# A minibinder against the Brachybacterium ribonuclease P protein component

The starting design was an 80-residue minibinder, modelled with its first strand lying along a strand of the ribonuclease P protein component from Brachybacterium. All structures and binding effects described here were predicted by computation, and none was measured.

Target sequence: MNWSRHRLHTAQQFRTASRRGVRAARSHVVAHLVLRTEGPQEARVGFVVSTKVGNSVIRHRVTRRLREITRAHLAEIPESSDLVLRTLPGIQDVPFAELEEQVVGALSSARRKLERRGARSSSEGSSAAASAPAPGPRA

Starting binder sequence: MSLLEIDEALKKLEKRLKFDLKEALYFDAADGDFIFLELSKNATNEDAEELASFLRSLGIKRIEIYKEGDIWYLNYYLNQ

In silico complex, binder last:
Amino acid sequence: MNWSRHRLHTAQQFRTASRRGVRAARSHVVAHLVLRTEGPQEARVGFVVSTKVGNSVIRHRVTRRLREITRAHLAEIPESSDLVLRTLPGIQDVPFAELEEQVVGALSSARRKLERRGARSSSEGSSAAASAPAPGPRA
Amino acid sequence: MSLLEIDEALKKLEKRLKFDLKEALYFDAADGDFIFLELSKNATNEDAEELASFLRSLGIKRIEIYKEGDIWYLNYYLNQ
Repeated sequence: MNWSRHRLHTAQQFRTASRRGVRAARSHVVAHLVLRTEGPQEARVGFVVSTKVGNSVIRHRVTRRLREITRAHLAEIPESSDLVLRTLPGIQDVPFAELEEQVVGALSSARRKLERRGARSSSEGSSAAASAPAPGPRA
Repeated sequence: MSLLEIDEALKKLEKRLKFDLKEALYFDAADGDFIFLELSKNATNEDAEELASFLRSLGIKRIEIYKEGDIWYLNYYLNQ
């Protein structure tokens, strides 16, 4: 599988997912999930790691673990969607199986919220989810 | 300079340059991963520019400074 097709590219893409997406959280991870209105059909995933997690070596290790989990569960991420997984402190000490359970759970909850948003949009207008502070050089 | 050395150098400047590394975020972006820094509420544009100059002295080549509301932010891009 060509994972590069499934990566978020820019600060703006991260910001859009965080501000417009649905949000679901577990003890050590927050998922933001948004449907794109344009672009490729492939789901895309990006990771945001708090420096409270550890130094750059520890952050790289956490990112790799999250990537392995999302790669294994890629089919569970909706087509034409952007997923941002944001870390919370303590994630560096979570056993892999528990981390996978948290990611899958957060993703599952986010998917249900996204489907409910879609169903409401079909029958009536829907309010956007509250945005989080997002990075990037956007005005 | 290595990523670990950058982290250690920034820790030494945290108080003087009015940013908080504990609030910093790493972004795994395909077009260039970066660290997002929020400067403190009382930080000025000059503080952000001084931080950028310091990061450039460490070899960082791509830095973005912007203001949102009353808060200054800085992204510095990692060269790996």

Binder residues Ala24 to Asp31 formed the middle of the interface, making backbone hydrogen bonds with target Thr51, Val49, Phe47, Leu8 and His9. On one side, the binder's first helix met target Asn55, Ser56 and Arg59. On the other, its second and third strands reached target Ala11, Arg15, Arg19 and the tail around Pro135. Each mutant was made from, and compared with, the best design so far, called the incumbent.

## 1. Phenylalanine 34 to valine

Phe34, on the binder's second strand, rested against target Ala11 and Pro135. With valine there, the mutant ranked far lower than the incumbent. It could not be placed reliably on the target, perhaps because the short, branched side chain left empty the space that the ring had filled.

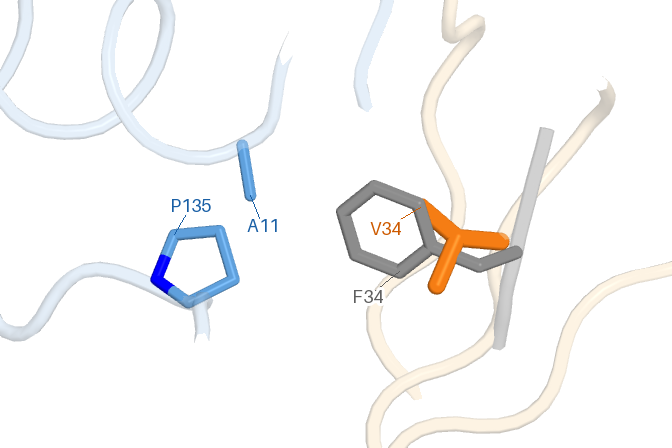
Phenylalanine 34 to valine, laid onto the earlier pose, with the old side chain in gray, the new one in orange and target Ala11 and Pro135 in blue. Only one of the repeated predictions is pictured each time, with dashes for its possible hydrogen bonds; the text counts only contacts that most of the models share.

## 2. Alanine 29 to tyrosine

Ala29, in the binder loop after the first strand, only grazed target Arg7, Leu8, His9 and Phe14. Tyrosine was computed to be strongly unfavorable. No dependable binding arrangement emerged. The alanine's light contacts may have reflected a confined space with too little room for an aromatic ring.

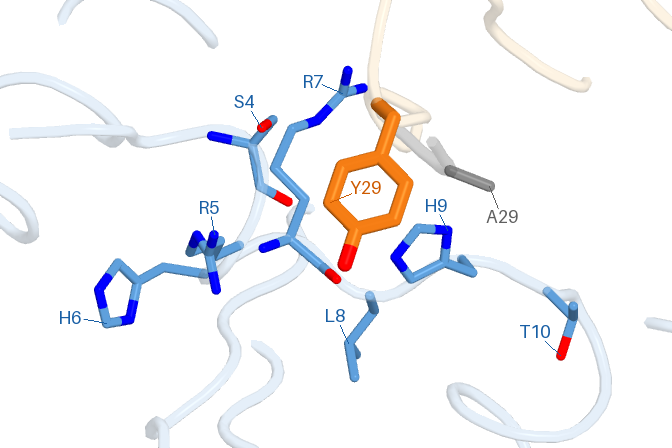
Alanine 29 to tyrosine, superimposed on the earlier pose beside target residues Ser4 to Thr10.

## 3. Glycine 32 to asparagine

Gly32 lay in the same binder loop and had no lasting contact with the target. The asparagine mutant underperformed badly in silico. Asparagine found no partner either, and the binder shifted on the target. Direct contacts did not explain the result, though the loop may have relied on a backbone shape that glycine adopts most easily.

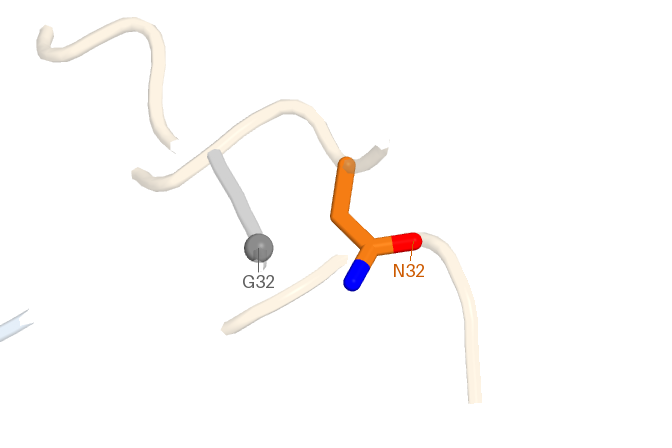
Glycine 32 to asparagine, with the old binder laid onto the new pose and no target residue near enough to draw.

## 4. Alanine 24 to leucine

Just before the first strand, binder Ala24 sat against target Thr51 and hydrogen-bonded to it through the backbone. Leucine left the design ranked far lower, and its position on the target became uncertain. Backbone bonds require the chains to approach closely, which the bulkier side chain probably hindered.

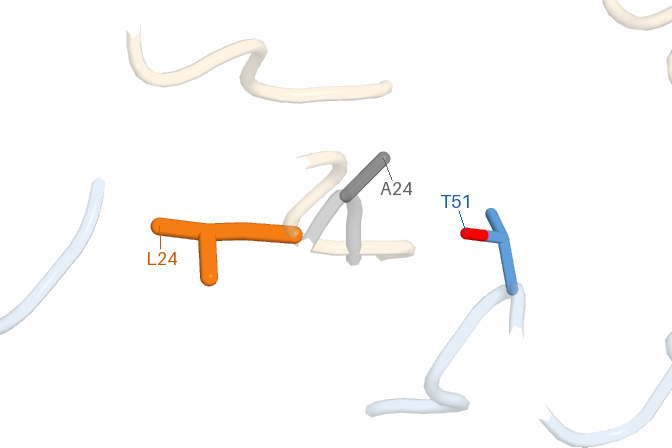
Alanine 24 to leucine, overlaid on the earlier pose next to target Thr51.

## 5. Aspartate 7 to tryptophan

From the binder's first helix, Asp7 formed a salt bridge with target Arg59 and a hydrogen bond to the backbone of target Ser56. The substitution to tryptophan was computed to be highly unfavorable. Trp7 made no persistent contact, and binder Tyr26 no longer rested against target Val49. A large neutral ring apparently could not stand in for a carboxylate at this polar, positively charged patch.

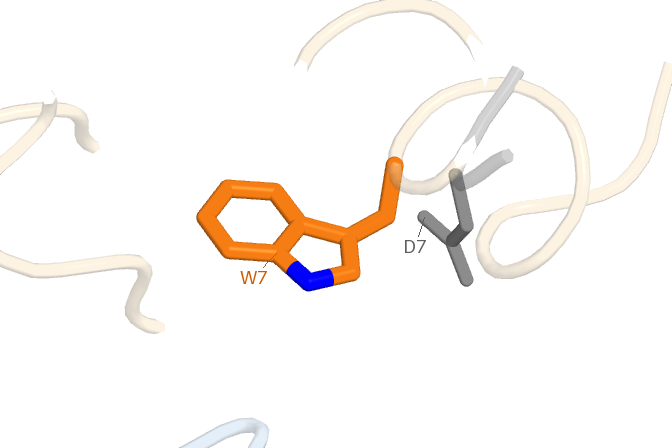
Aspartate 7 to tryptophan, with the old binder overlaid on the new pose and no target residue within drawing distance.

## 6. Phenylalanine 36 to glutamine

Phe36, on the binder's second strand, leaned on Pro135 in the target's tail. The glutamine mutant outperformed the incumbent in silico and took its place. Gln36 had no regular target partner, so no new contact accounted for the gain. Possibly the tail was too mobile to bury a ring well, leaving an exposed site better suited to a polar residue.

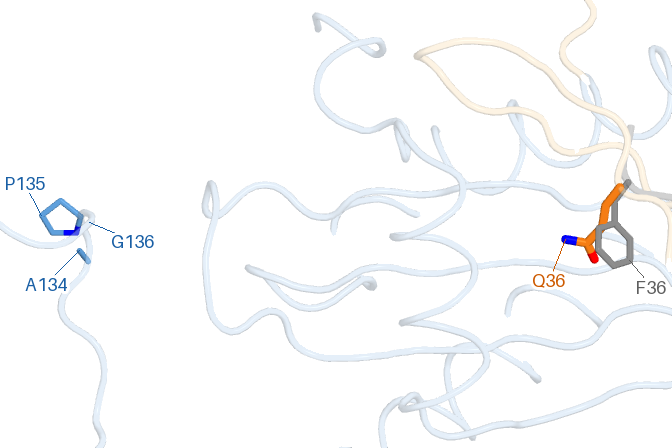
Phenylalanine 36 to glutamine, shown with target Ala134, Pro135 and Gly136.

## 7. Aspartate 33 to tryptophan

The binder's loop residue Asp33 made only glancing contact with target Arg7. Replacing it with tryptophan gave a lower-ranking design, which was set aside. Trp33 did settle against target Thr63, and the backbone of binder Lys22 gained a hydrogen bond to target Thr51. These additions may have been outweighed by the loss of a negative charge near an arginine-rich surface, or by strain in the loop.

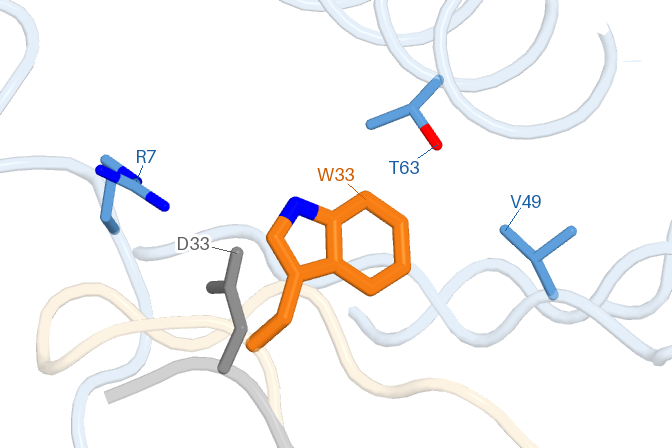
Aspartate 33 to tryptophan, with target Arg7, Val49 and Thr63.

## 8. Phenylalanine 27 to tyrosine

Phe27, on the binder's first strand, nestled against the hydrophobic target residues Phe14 and Val48. Tyrosine was computed to be roughly neutral, and the incumbent kept its phenylalanine. The new ring touched the same residues, while binder Ala24 regained close contact with target Thr51. The aromatic ring seemed to be the useful feature, with the hydroxyl merely tolerated.

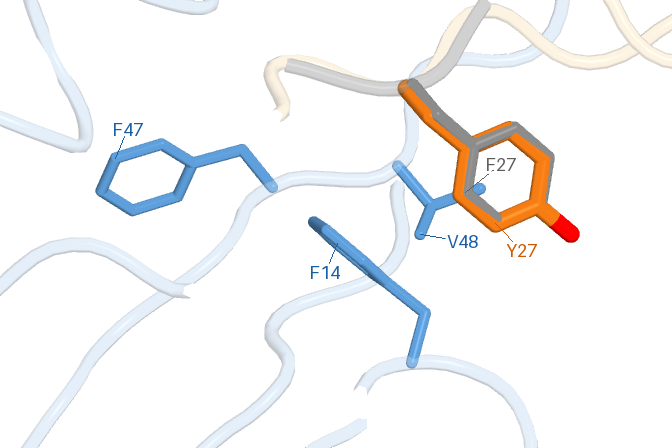
Phenylalanine 27 to tyrosine among target Phe14, Phe47 and Val48.

## 9. Aspartate 31 to serine

In the binder loop, Asp31 lay against target His9 and hydrogen-bonded to it through both backbone and side chain. The serine mutant ranked about level with the incumbent and was not carried forward. Ser31 preserved the close fit and the backbone pairing, but its side chain bonded to the histidine's backbone. Binder Ala24 again closed onto target Thr51. A small polar residue appeared sufficient here, with or without a charge.

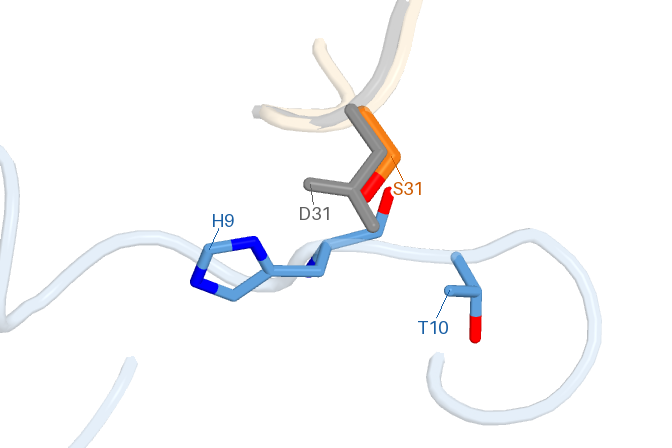
Aspartate 31 to serine beside target His9 and Thr10.

## 10. Leucine 3 to glutamate

Leu3, in the binder's first helix, had touched target Ser56 in the starting design but had no consistent contact in the incumbent. Glutamate was computed to be favorable, and this mutant, which also carried Gln36, became the incumbent.

Glu3 lay against target Ser56, formed a salt bridge with Arg59 and hydrogen-bonded to His60. Nearby, binder Leu4 recovered its contact with target Asn55, and binder Asp7 its salt bridge with Arg59. Binder Glu23 traded a salt bridge with target Lys52 for a hydrogen bond to Ser50, and the backbone of binder Leu21 lost its bond to target Thr51. The likeliest explanation was that a carboxylate suited this basic patch and helped seat the helix.

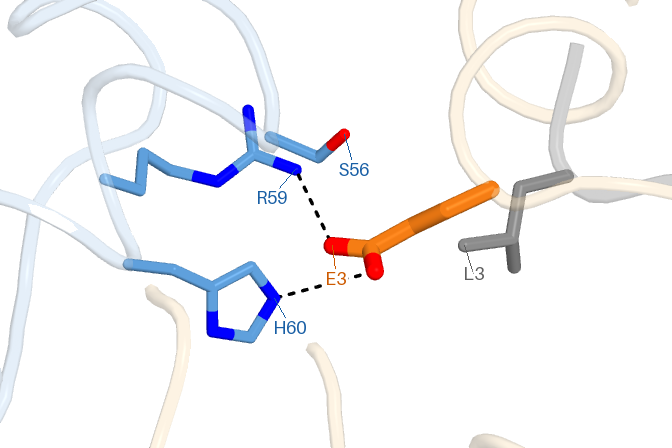
Leucine 3 to glutamate, with target Ser56, Arg59 and His60.

## 11. Glutamine 36 to arginine

Gln36, on the binder's second strand, had no sustained contact with the target. Arginine left the ranking essentially unchanged, so glutamine stayed. Arg36 did not engage the target either, consistent with an exposed position that accepted different polar side chains.

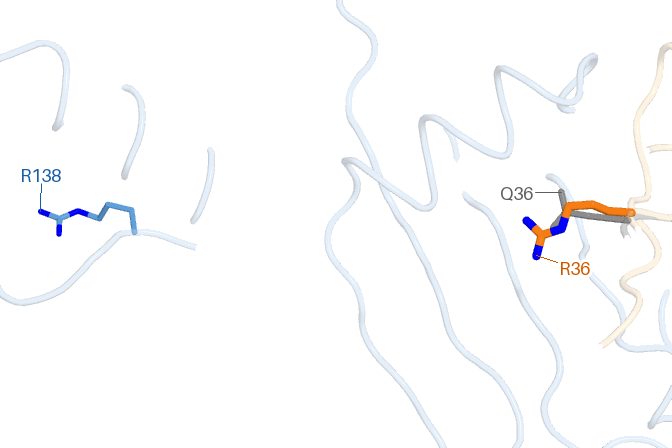
Glutamine 36 to arginine, drawn with target Arg138.

## 12. Leucine 4 to aspartate

Leu4, in the binder's first helix, rested on target Asn55. The aspartate mutant ranked higher and became the incumbent, retaining Glu3 and Gln36. Asp4 fitted against target Ser56 and hydrogen-bonded to both its backbone and its side chain, although binder Glu23 lost its contacts with target Ser50 and Lys52. Ser56 lay at the beginning of a target helix, where backbone amides commonly lack partners, and a short carboxylate could plausibly cap that helix end in a way leucine could not.

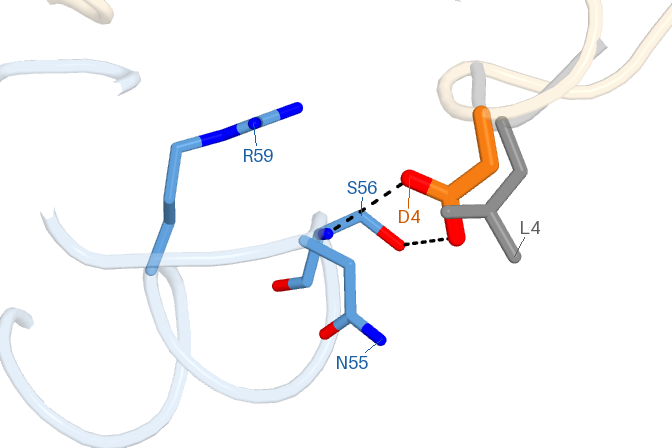
Leucine 4 to aspartate near target Asn55, Ser56 and Arg59.

## 13. Tyrosine 73 to phenylalanine

Tyr73, on the binder's fourth strand, had no stable partner on the target. Phenylalanine performed about as well in silico and was not adopted. Phe73 also stayed clear of the target, while binder Glu23 regained its contacts with target Ser50 and Lys52. This suggested that neither the hydroxyl nor those Glu23 contacts mattered much.

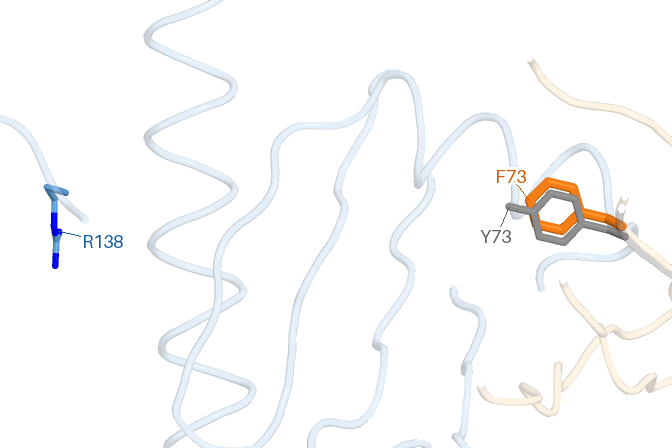
Tyrosine 73 to phenylalanine, shown with target Arg138.

## 14. Aspartate 4 to threonine

The incumbent's Asp4 held target Ser56 through close contact and hydrogen bonds to its backbone and side chain. With threonine in its place, the mutant underperformed in silico and was dropped. Thr4 merely brushed Ser56, and a renewed salt bridge between binder Glu23 and target Lys52 did not make up the difference. Polarity alone seemed insufficient, since threonine lacks the charge and reach of a carboxylate.

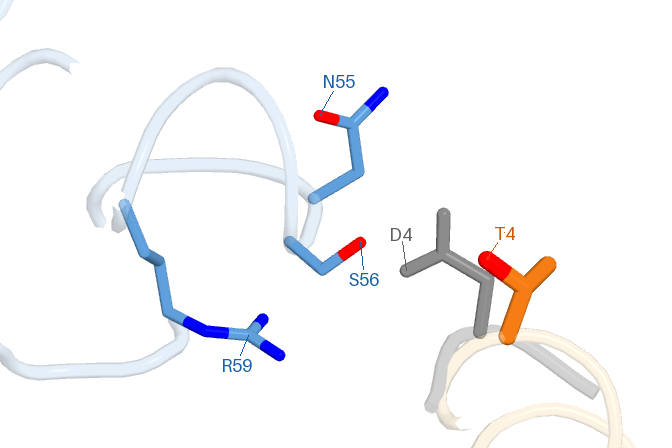
Aspartate 4 to threonine alongside target Asn55, Ser56 and Arg59.

## 15. Aspartate 4 to proline

Binder Asp4, with its hydrogen bonds to target Ser56, was next exchanged for proline. This substitution was computed to be unfavorable, and aspartate remained. Pro4 kept no contact with the target. Proline is often tolerated near the start of a helix, so the missing hydrogen bonds were a likelier cause than damage to the fold.

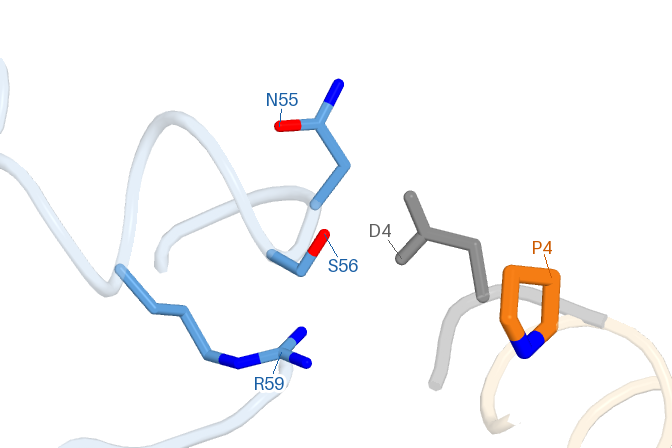
Aspartate 4 to proline, with target Asn55, Ser56 and Arg59.

## 16. Phenylalanine 34 to proline

In the incumbent, Phe34 on the second strand lay against target Ala11. The proline mutant ranked far lower and was rejected. Pro34 did not hold that contact, and binder Asp31 lost its side-chain hydrogen bond to target His9. As with valine, removal of the ring was a plausible cause, and proline may also have distorted the strand and the adjoining loop.

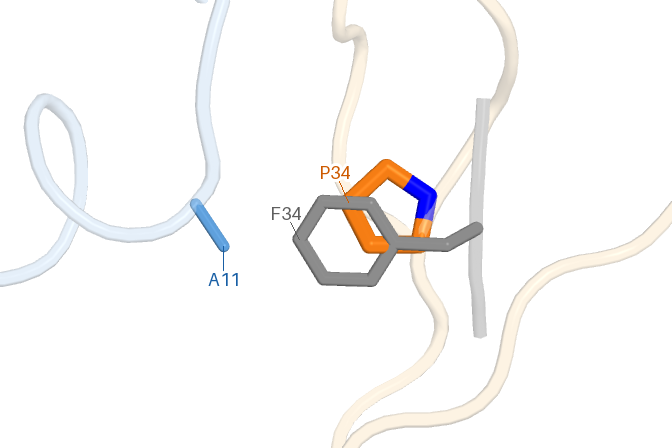
Phenylalanine 34 to proline next to target Ala11.

## The best design and what the target favored

The best design overall was mutant 12, which combined leucine 3 to glutamate, leucine 4 to aspartate and phenylalanine 36 to glutamine. It ranked far higher than the starting design, and its interface was predicted with confidence.

Final binder sequence: MSEDEIDEALKKLEKRLKFDLKEALYFDAADGDFIQLELSKNATNEDAEELASFLRSLGIKRIEIYKEGDIWYLNYYLNQ

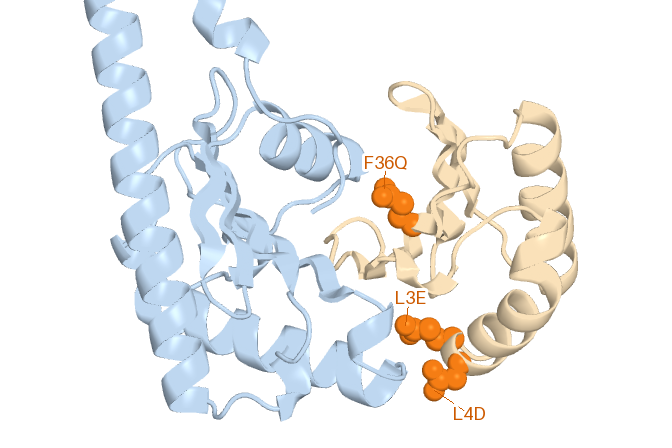
The whole final complex, with the target in pale blue, the binder in pale orange and the side chains that differ from the start as orange spheres.

The predictions favored a binder whose residues 24 to 31 paired through the backbone with the target's Phe47 to Thr51 stretch and its Leu8 and His9. Within that segment, binder Leu25 covered target Val48 and Ser50, binder Tyr26 met target Val49 and His60, and binder Asp28 formed salt bridges with target Arg7 and Arg67. These binder residues were never varied, so their importance was inferred from contacts alone, as was that of binder Tyr66 and Glu68 against target Arg15 and Arg19.

On the binder's first helix, the predictions favored an acidic face of Glu3, Asp4 and Asp7, directed at target Ser56, Arg59 and His60. They also favored phenylalanine at binder position 34 and a polar residue at 36, and accepted phenylalanine or tyrosine at 27 and aspartate or serine at 31. They weighed against bulky replacements for Ala24 or Ala29, asparagine in place of Gly32, tryptophan at 7 or 33, valine or proline at 34, and loss of the carboxylate at 4.